# Reading a nanobody interface with HPr

Target, the phosphocarrier protein HPr from Vallitalea: MLMKSFIIRAETGLHARPATLFINKSKEFSSEIKVIKNKKEADGKKFLQVLSLGVLKDDLIYLKINGNDEKEAMSALEKLIINNFAV

Starting nanobody: QVQLVESGGGLVQAGGSLRLSCAASGNIYNILAMGWYRQTPGSQRELVATILRIGGGWAGNTNYVDSVKGRFTISGDNAKNTVYLQMSSLKPEDTAVYYCNLIKQDVDTDRLYEYWGQGTQVTVSS

Modelled complex:
Amino acid sequence: MLMKSFIIRAETGLHARPATLFINKSKEFSSEIKVIKNKKEADGKKFLQVLSLGVLKDDLIYLKINGNDEKEAMSALEKLIINNFAV
Amino acid sequence: QVQLVESGGGLVQAGGSLRLSCAASGNIYNILAMGWYRQTPGSQRELVATILRIGGGWAGNTNYVDSVKGRFTISGDNAKNTVYLQMSSLKPEDTAVYYCNLIKQDVDTDRLYEYWGQGTQVTVSS
Repeated sequence: MLMKSFIIRAETGLHARPATLFINKSKEFSSEIKVIKNKKEADGKKFLQVLSLGVLKDDLIYLKINGNDEKEAMSALEKLIINNFAV
Repeated sequence: QVQLVESGGGLVQAGGSLRLSCAASGNIYNILAMGWYRQTPGSQRELVATILRIGGGWAGNTNYVDSVKGRFTISGDNAKNTVYLQMSSLKPEDTAVYYCNLIKQDVDTDRLYEYWGQGTQVTVSS
């Protein structure tokens, strides 16, 4: 199990294109992926749960990833977040 | 393909009100969310408001950027695939092109896709 924190810098927060990229990427991995904001937890593969967190620009989130491909999943999602969802 | 058509923009004096509409058409099955975003020249598109589609209706959670809370209201028409942004107490800093966004889930691939309208200009004069 891996856990890392991130600050979301996208002007949209985790909505619109950033949200679609995050969810679609998360679905590529078999690991369980959780997104945490203010102790509220969302399944990182479930769009409505993630959007319900209400993640805005400059918010702190945690990714908690557990599974056989957890390292690859964390690396891929970290790359999206650090690159500000530029693809 | 999905088409989004924004309407309701225009010129208004500070303190005034506008109501934006965004009508969705085309392949609009499995809509998950719609929202309003705005952009000024030289800046990135920023969040204004979002609304979730739950149980086939627009009764889901709403989110707003702090600068518009208490002034703007997003809503949806359950009988149409249309969302609205009611803007009140408008300020010159609300001047921007307002874009509608739609997120849907593809049934066959389970992937998410987003669509944008062409935008509608809102100009708030002092």

The site comprised target helix residues R17, T20, I23, N24, K27, F47, L48, L51 and S52, and loop residues E11, T12, H15, A16, G54 and L56. Numbering runs sequentially along each chain, without an antibody scheme. Every structure, and every gain, loss or lack of change described here, was computed rather than measured.

Each candidate was made from, and compared with, the best design so far, called the parent. All mutations were in the nanobody.

## 1. Position 110

The mutation was D to G at position 110, in CDR3. D110 formed a salt bridge and a backbone hydrogen bond with target K27.

Predicted affinity decreased sharply, and no reliable binding pose emerged. Glycine removes the negative charge and makes a loop more flexible, either of which could have loosened the hold on the lysine.

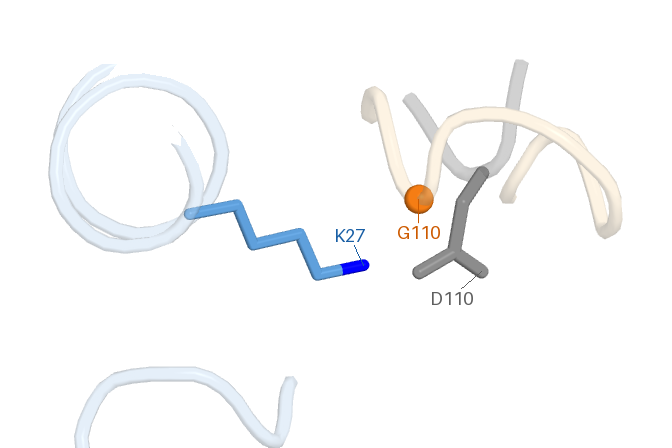
D to G at position 110 near target K27, overlaid on the parent's pose, with the old side chain gray, the new residue orange and the target blue. Dashes in these pictures mark polar contacts in a single prediction; the text goes by what most predictions agree on, which may be fewer bonds.

## 2. Positions 54, 103 and 112

This candidate combined I to L at position 54, I to V at position 103 and L to V at position 112. In CDR2, I54 had no consistent contact. In CDR3, I103 packed against target A16, T20 and F47, while L112 touched T20, I23 and F47 and made a backbone hydrogen bond with N24.

Predicted affinity increased, and this became the parent. L54 reached target L48, V103 gave up only A16, and V112 kept all its partners. Elsewhere, binder L32 gained L48, binder A33 eased away from F47, and binder Y37 lost its hydrogen bond to A16. Smaller side chains may have fitted the target helices better, but no single mutation could be credited.

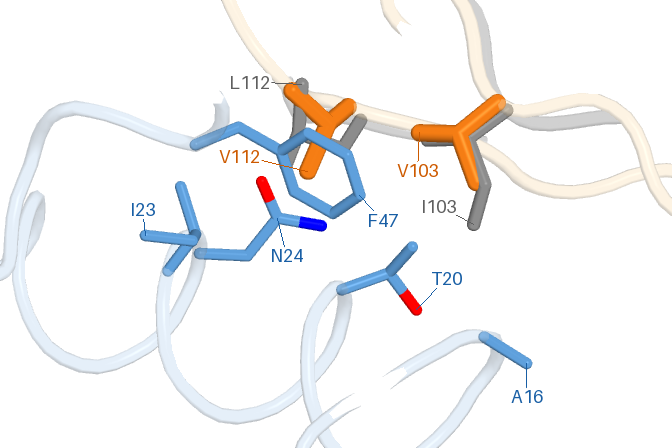
L to V at position 112 and I to V at position 103, with target A16, T20, I23, N24 and F47.

## 3. Position 110

The mutation was D to T at position 110, where the aspartate still held target K27 by a salt bridge and a backbone hydrogen bond.

This was predicted to weaken binding. T110 only grazed K27, suggesting that a neutral hydroxyl could not replace the charge in this parent.

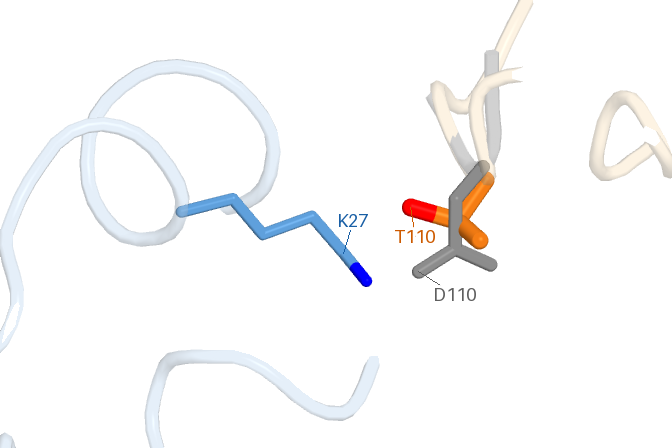
D to T at position 110 beside target K27.

## 4. Positions 52, 103 and 111

The mutations were L to W at position 52, V to L at position 103 and R to S at position 111. Binder L52, in CDR2, lay against target L48, L51 and S52. V103 touched target T20 and F47, and R111 touched N24.

A large decrease in predicted affinity followed, with no dependable pose. The two larger side chains may have crowded the interface, though the three effects could not be separated.

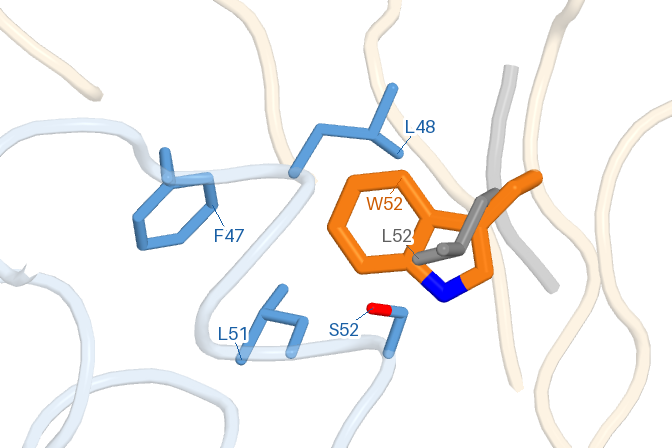
L to W at position 52, with target F47, L48, L51 and S52.

## 5. Position 32

In CDR1, the mutation was L to V at position 32. The leucine rested on target F47 and L48.

Binding was predicted to weaken greatly, and the nanobody could not be placed with confidence. Valine branches right next to the backbone, which may have suited this loop poorly.

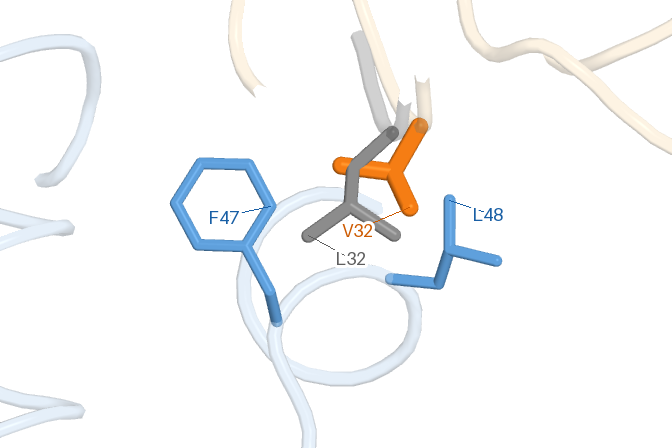
L to V at position 32 near target F47 and L48.

## 6. Position 110

Next came D to N at position 110, replacing the salt bridge partner of target K27.

Predicted affinity fell steeply, leaving no trustworthy pose. Asparagine has nearly the shape of aspartate but no charge, so the result pointed to the importance of a negative charge near K27.

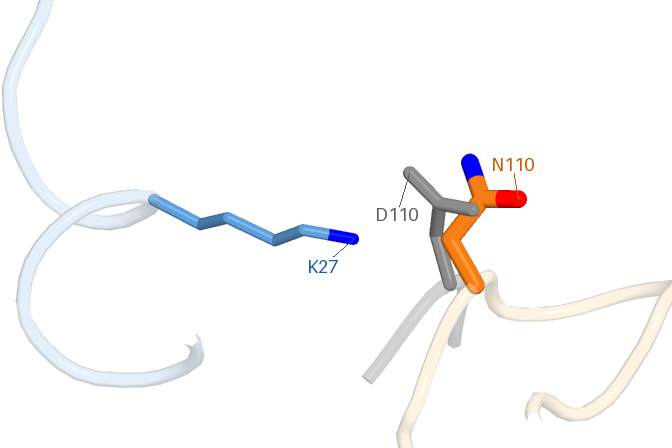
D to N at position 110 near target K27, overlaid on the parent's pose.

## 7. Positions 32, 110 and 113

The candidate carried L to M at position 32, D to Q at position 110 and Y to F at position 113. L32 touched target F47 and L48, D110 paired with K27, and Y113, in CDR3, brushed T20.

Together they were predicted to weaken binding severely, and the pose was uncertain. Losing the charge at 110 was a plausible cause, although the other mutations may have contributed.

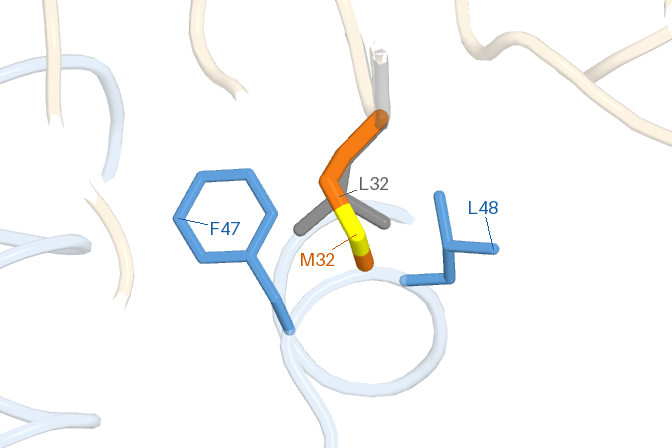
L to M at position 32 near target F47 and L48.

## 8. Positions 33, 52 and 111

The mutations were A to M at position 33, L to S at position 52 and R to N at position 111. A33, in CDR1, lightly touched target F47 and L51. L52 packed against target L48, L51 and S52, and R111 against N24.

Predicted affinity decreased greatly, without a convincing pose. Serine would offer the target leucines little nonpolar surface, and methionine may have been too long, but neither effect was isolated.

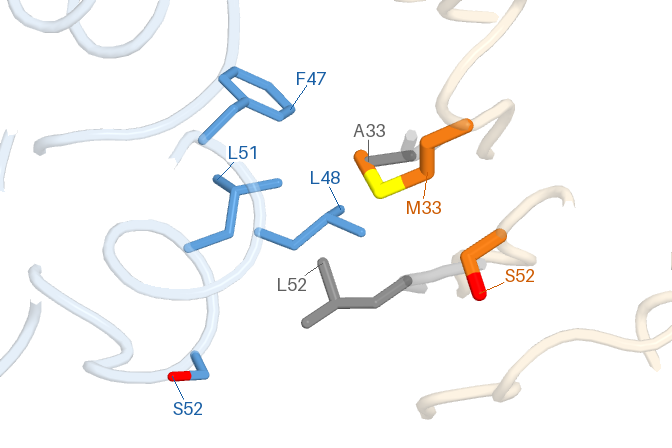
A to M at position 33 and L to S at position 52, with target F47, L48, L51 and S52.

## 9. Positions 52, 112 and 114

This candidate combined L to W at position 52, V to Q at position 112 and E to Y at position 114. L52 met target L48, L51 and S52, while V112 met T20, I23, F47 and N24. E114, in CDR3, lay against target R17 and hydrogen-bonded to its backbone.

Predicted affinity dropped sharply, and the nanobody was modelled in a different pose. W52 now touched target R9 and K57, Q112 met R9 and I82, and Y114 met F6 and I7. These contacts probably reflected a poor fit at the original site.

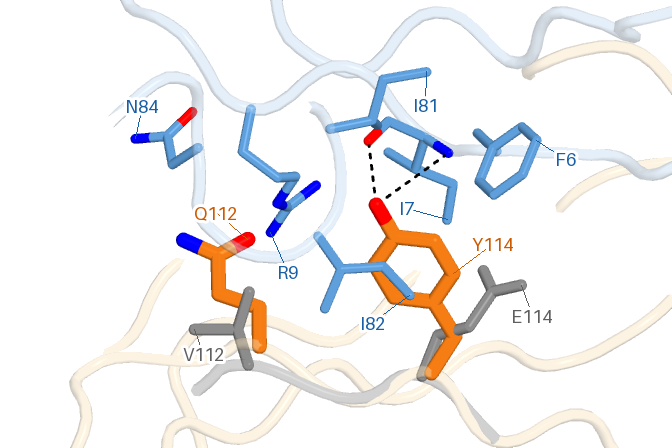
E to Y at position 114 and V to Q at position 112, superimposed with target F6, I7, R9, I81, I82 and N84.

## 10. Position 105

The mutation was Q to E at position 105, in CDR3. The glutamine made only marginal contact with target K27.

This was predicted to strengthen binding, and the candidate became the parent. E105 formed a salt bridge with K27, joining D110. Because the shape hardly changed, the added charge was the likely reason.

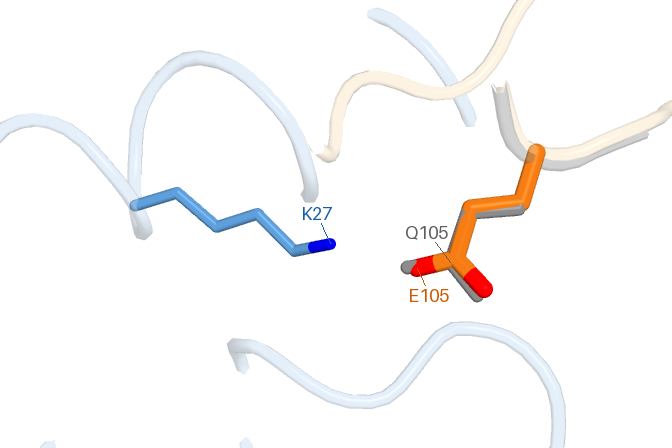
Q to E at position 105 beside target K27.

## 11. Positions 105, 111 and 112

The mutations were E to K at position 105, R to W at position 111 and V to A at position 112. E105 paired with target K27, R111 touched N24, and V112 packed against T20, I23 and F47, with a backbone bond to N24.

The predicted loss of affinity was large, and no reliable pose remained. A lysine would be expected to repel K27, and alanine would cover less nonpolar surface, but their shares were unknown.

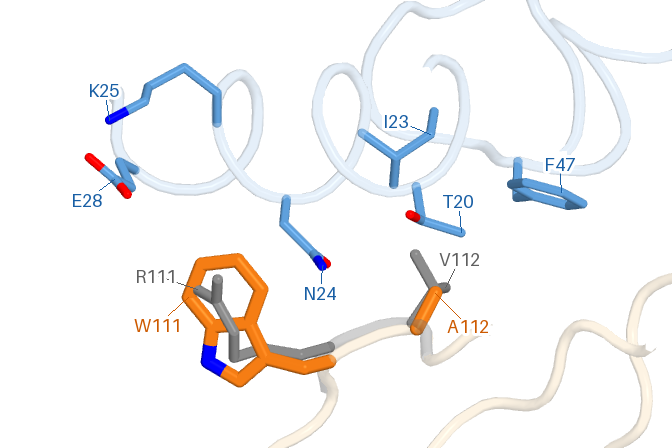
V to A at position 112 and R to W at position 111, overlaid on the parent's pose near target T20, I23, N24, K25, E28 and F47.

## 12. Position 110

D to T at position 110 was tried again in the current parent, where D110 retained its salt bridge and backbone hydrogen bond with target K27.

Predicted affinity was essentially unchanged, and the parent was kept. T110 preserved the backbone bond and made another hydrogen bond to K27. This parent differed from that of candidate 3 only by E105, which probably supplied the charge that made D110 replaceable.

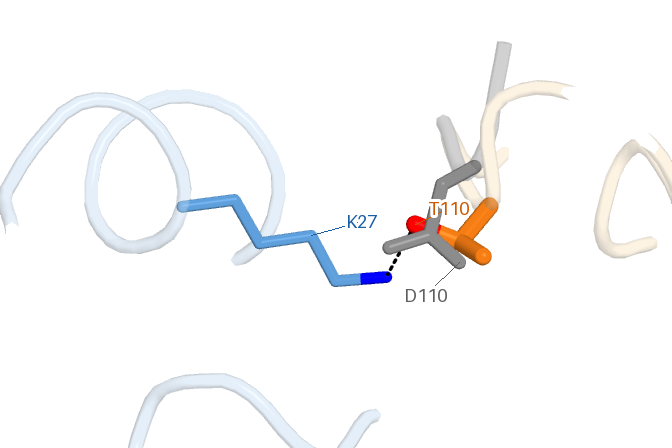
D to T at position 110, shown with target K27.

## 13. Positions 50, 52 and 101

The candidate carried T to S at position 50, L to F at position 52 and N to K at position 101. T50, in CDR2, touched target H15. L52 met target L48, L51 and S52, and N101, in CDR3, met A16.

Binding was predicted to weaken markedly, with no credible pose. An aromatic ring or a long, charged side chain may have fitted badly, but the cause remained unresolved.

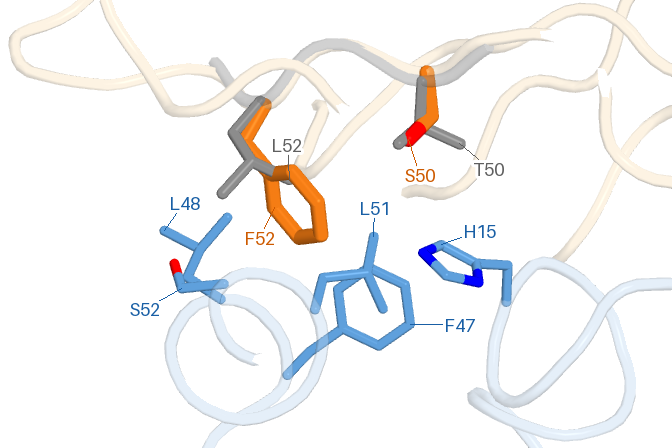
L to F at position 52 and T to S at position 50, overlaid on the parent's pose near target H15, F47, L48, L51 and S52.

## 14. Position 32

The mutation was L to G at position 32, where the leucine packed against target F47 and L48.

Predicted affinity increased, making this the new parent. G32 only skimmed target F47, L48 and L51, but contacts shifted elsewhere. Binder L47 gained target L56, E105 gained F47 and E114 gained T20, while binder Y37 lost H15 and V103 lost F47.

Glycine may have given the loop room and freedom to settle, which branched valine would not have offered. The contacts alone did not explain the gain.

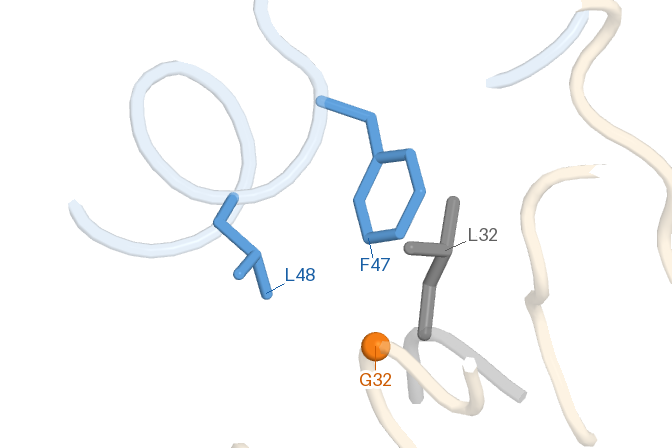
L to G at position 32 near target F47 and L48.

## 15. Position 52

The mutation was L to K at position 52. In this parent, the leucine touched target L51 and S52.

Predicted affinity decreased steeply. K52 kept only target S52, and binder L54 lost target L48. A charged side chain probably suited this leucine-rich surface poorly.

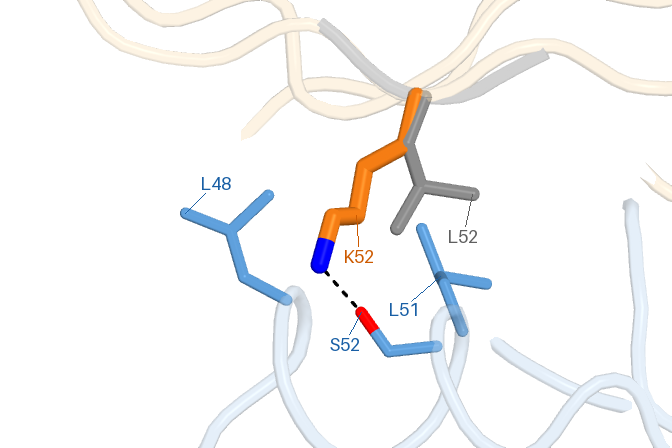
L to K at position 52, with target L48, L51 and S52.

## 16. Position 113

Next was Y to L at position 113, where the tyrosine just brushed target T20.

Predicted binding stayed about level, so the parent remained. L113 touched T20 just as lightly, suggesting that the ring contributed little.

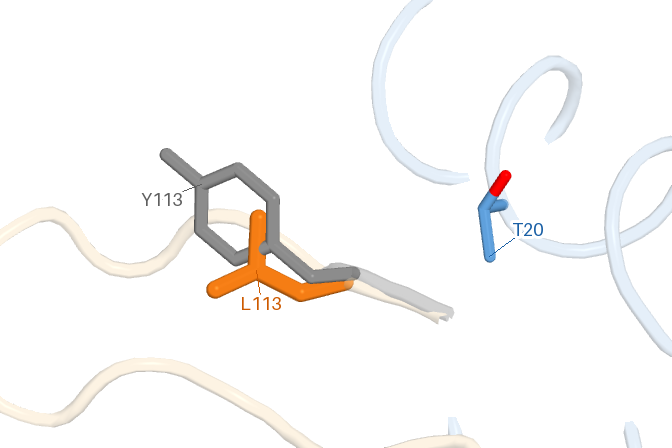
Y to L at position 113 near target T20.

## 17. Position 101

The mutation was N to L at position 101. The asparagine packed against target A16.

This was predicted to weaken binding greatly. L101 still touched A16, but binder L47 lost its backbone hydrogen bond with target E11, V103 lost T20, and E114 exchanged its hydrogen bond to R17 for one to T20. The slightly bulkier, nonpolar leucine may have disturbed the seating of its neighbours.

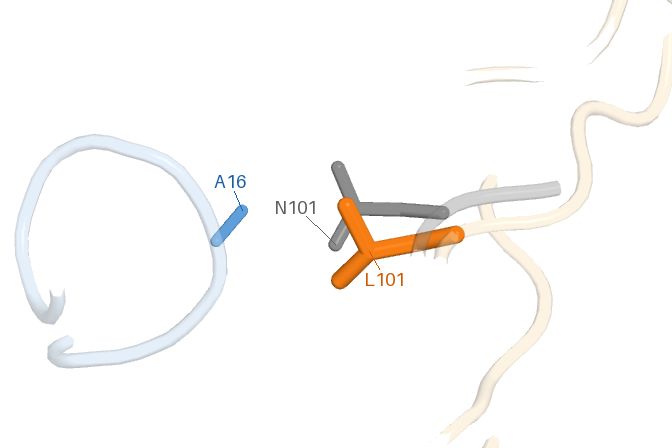
N to L at position 101 beside target A16.

## 18. Position 54

L to I at position 54 restored the starting residue. The leucine touched target L48.

Predicted affinity scarcely moved, and the parent was retained. I54 made no consistent contact, so the contact with L48 appeared dispensable here. This hinted that candidate 2 owed more to its valines, although the background had since changed.

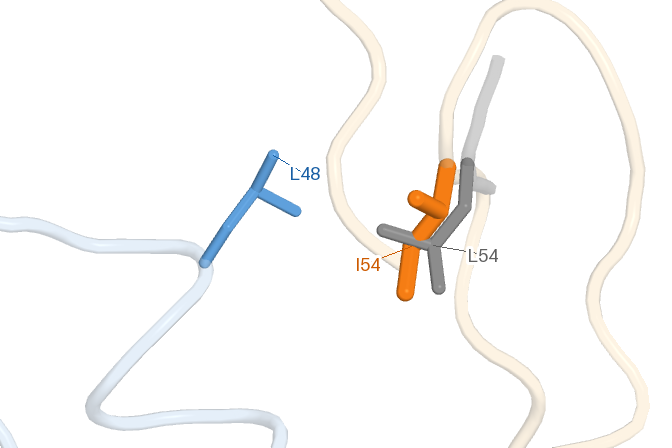
L to I at position 54 near target L48.

## 19. Position 33

The mutation was A to W at position 33, where the alanine lightly touched target L51.

A large decrease in affinity was predicted, with no reliable pose. There was probably too little room for tryptophan, a reminder that a light contact need not mean an empty pocket.

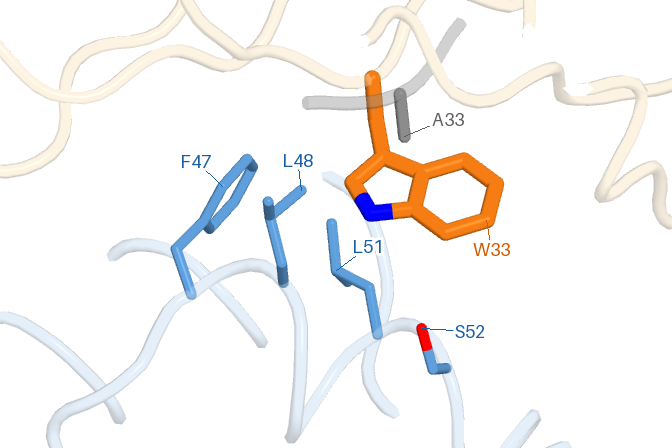
A to W at position 33, with target F47, L48, L51 and S52.

## What this target wants

The best design was candidate 14: QVQLVESGGGLVQAGGSLRLSCAASGNIYNIGAMGWYRQTPGSQRELVATILRLGGGWAGNTNYVDSVKGRFTISGDNAKNTVYLQMSSLKPEDTAVYYCNLVKEDVDTDRVYEYWGQGTQVTVSS

It carried G32, L54, V103, E105 and V112. Its interface was modelled confidently, and its predicted affinity was far higher than that of the starting nanobody.

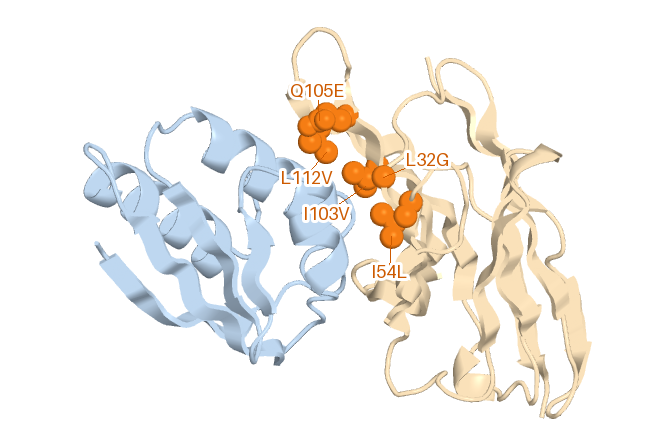
The final complex, with the target pale blue, the nanobody pale orange and side chains that differ from the start as orange spheres.

The predictions favored negative charge at target K27, supplied by binder E105 and D110. Threonine could replace D110 without a predicted cost only once E105 was present. They also favored compact nonpolar residues against target T20 and F47, with V103 on T20 and V112 on both, although the valines arrived together. Binder L52 suited target L51 and S52, while positions 32 and 33 did best with glycine and alanine.

Binder N101 against target A16 was best retained. E114 at target R17 and framework residues Y37, L47 and W116 around target T12, H15 and A16 completed the core, though none was tested alone. Positions 54 and 113 tolerated the nonpolar swaps tried.

The predictions argued against leaving K27 without an acidic partner, and against valine at 32, bulk at 33, lysine at 52 or leucine at 101.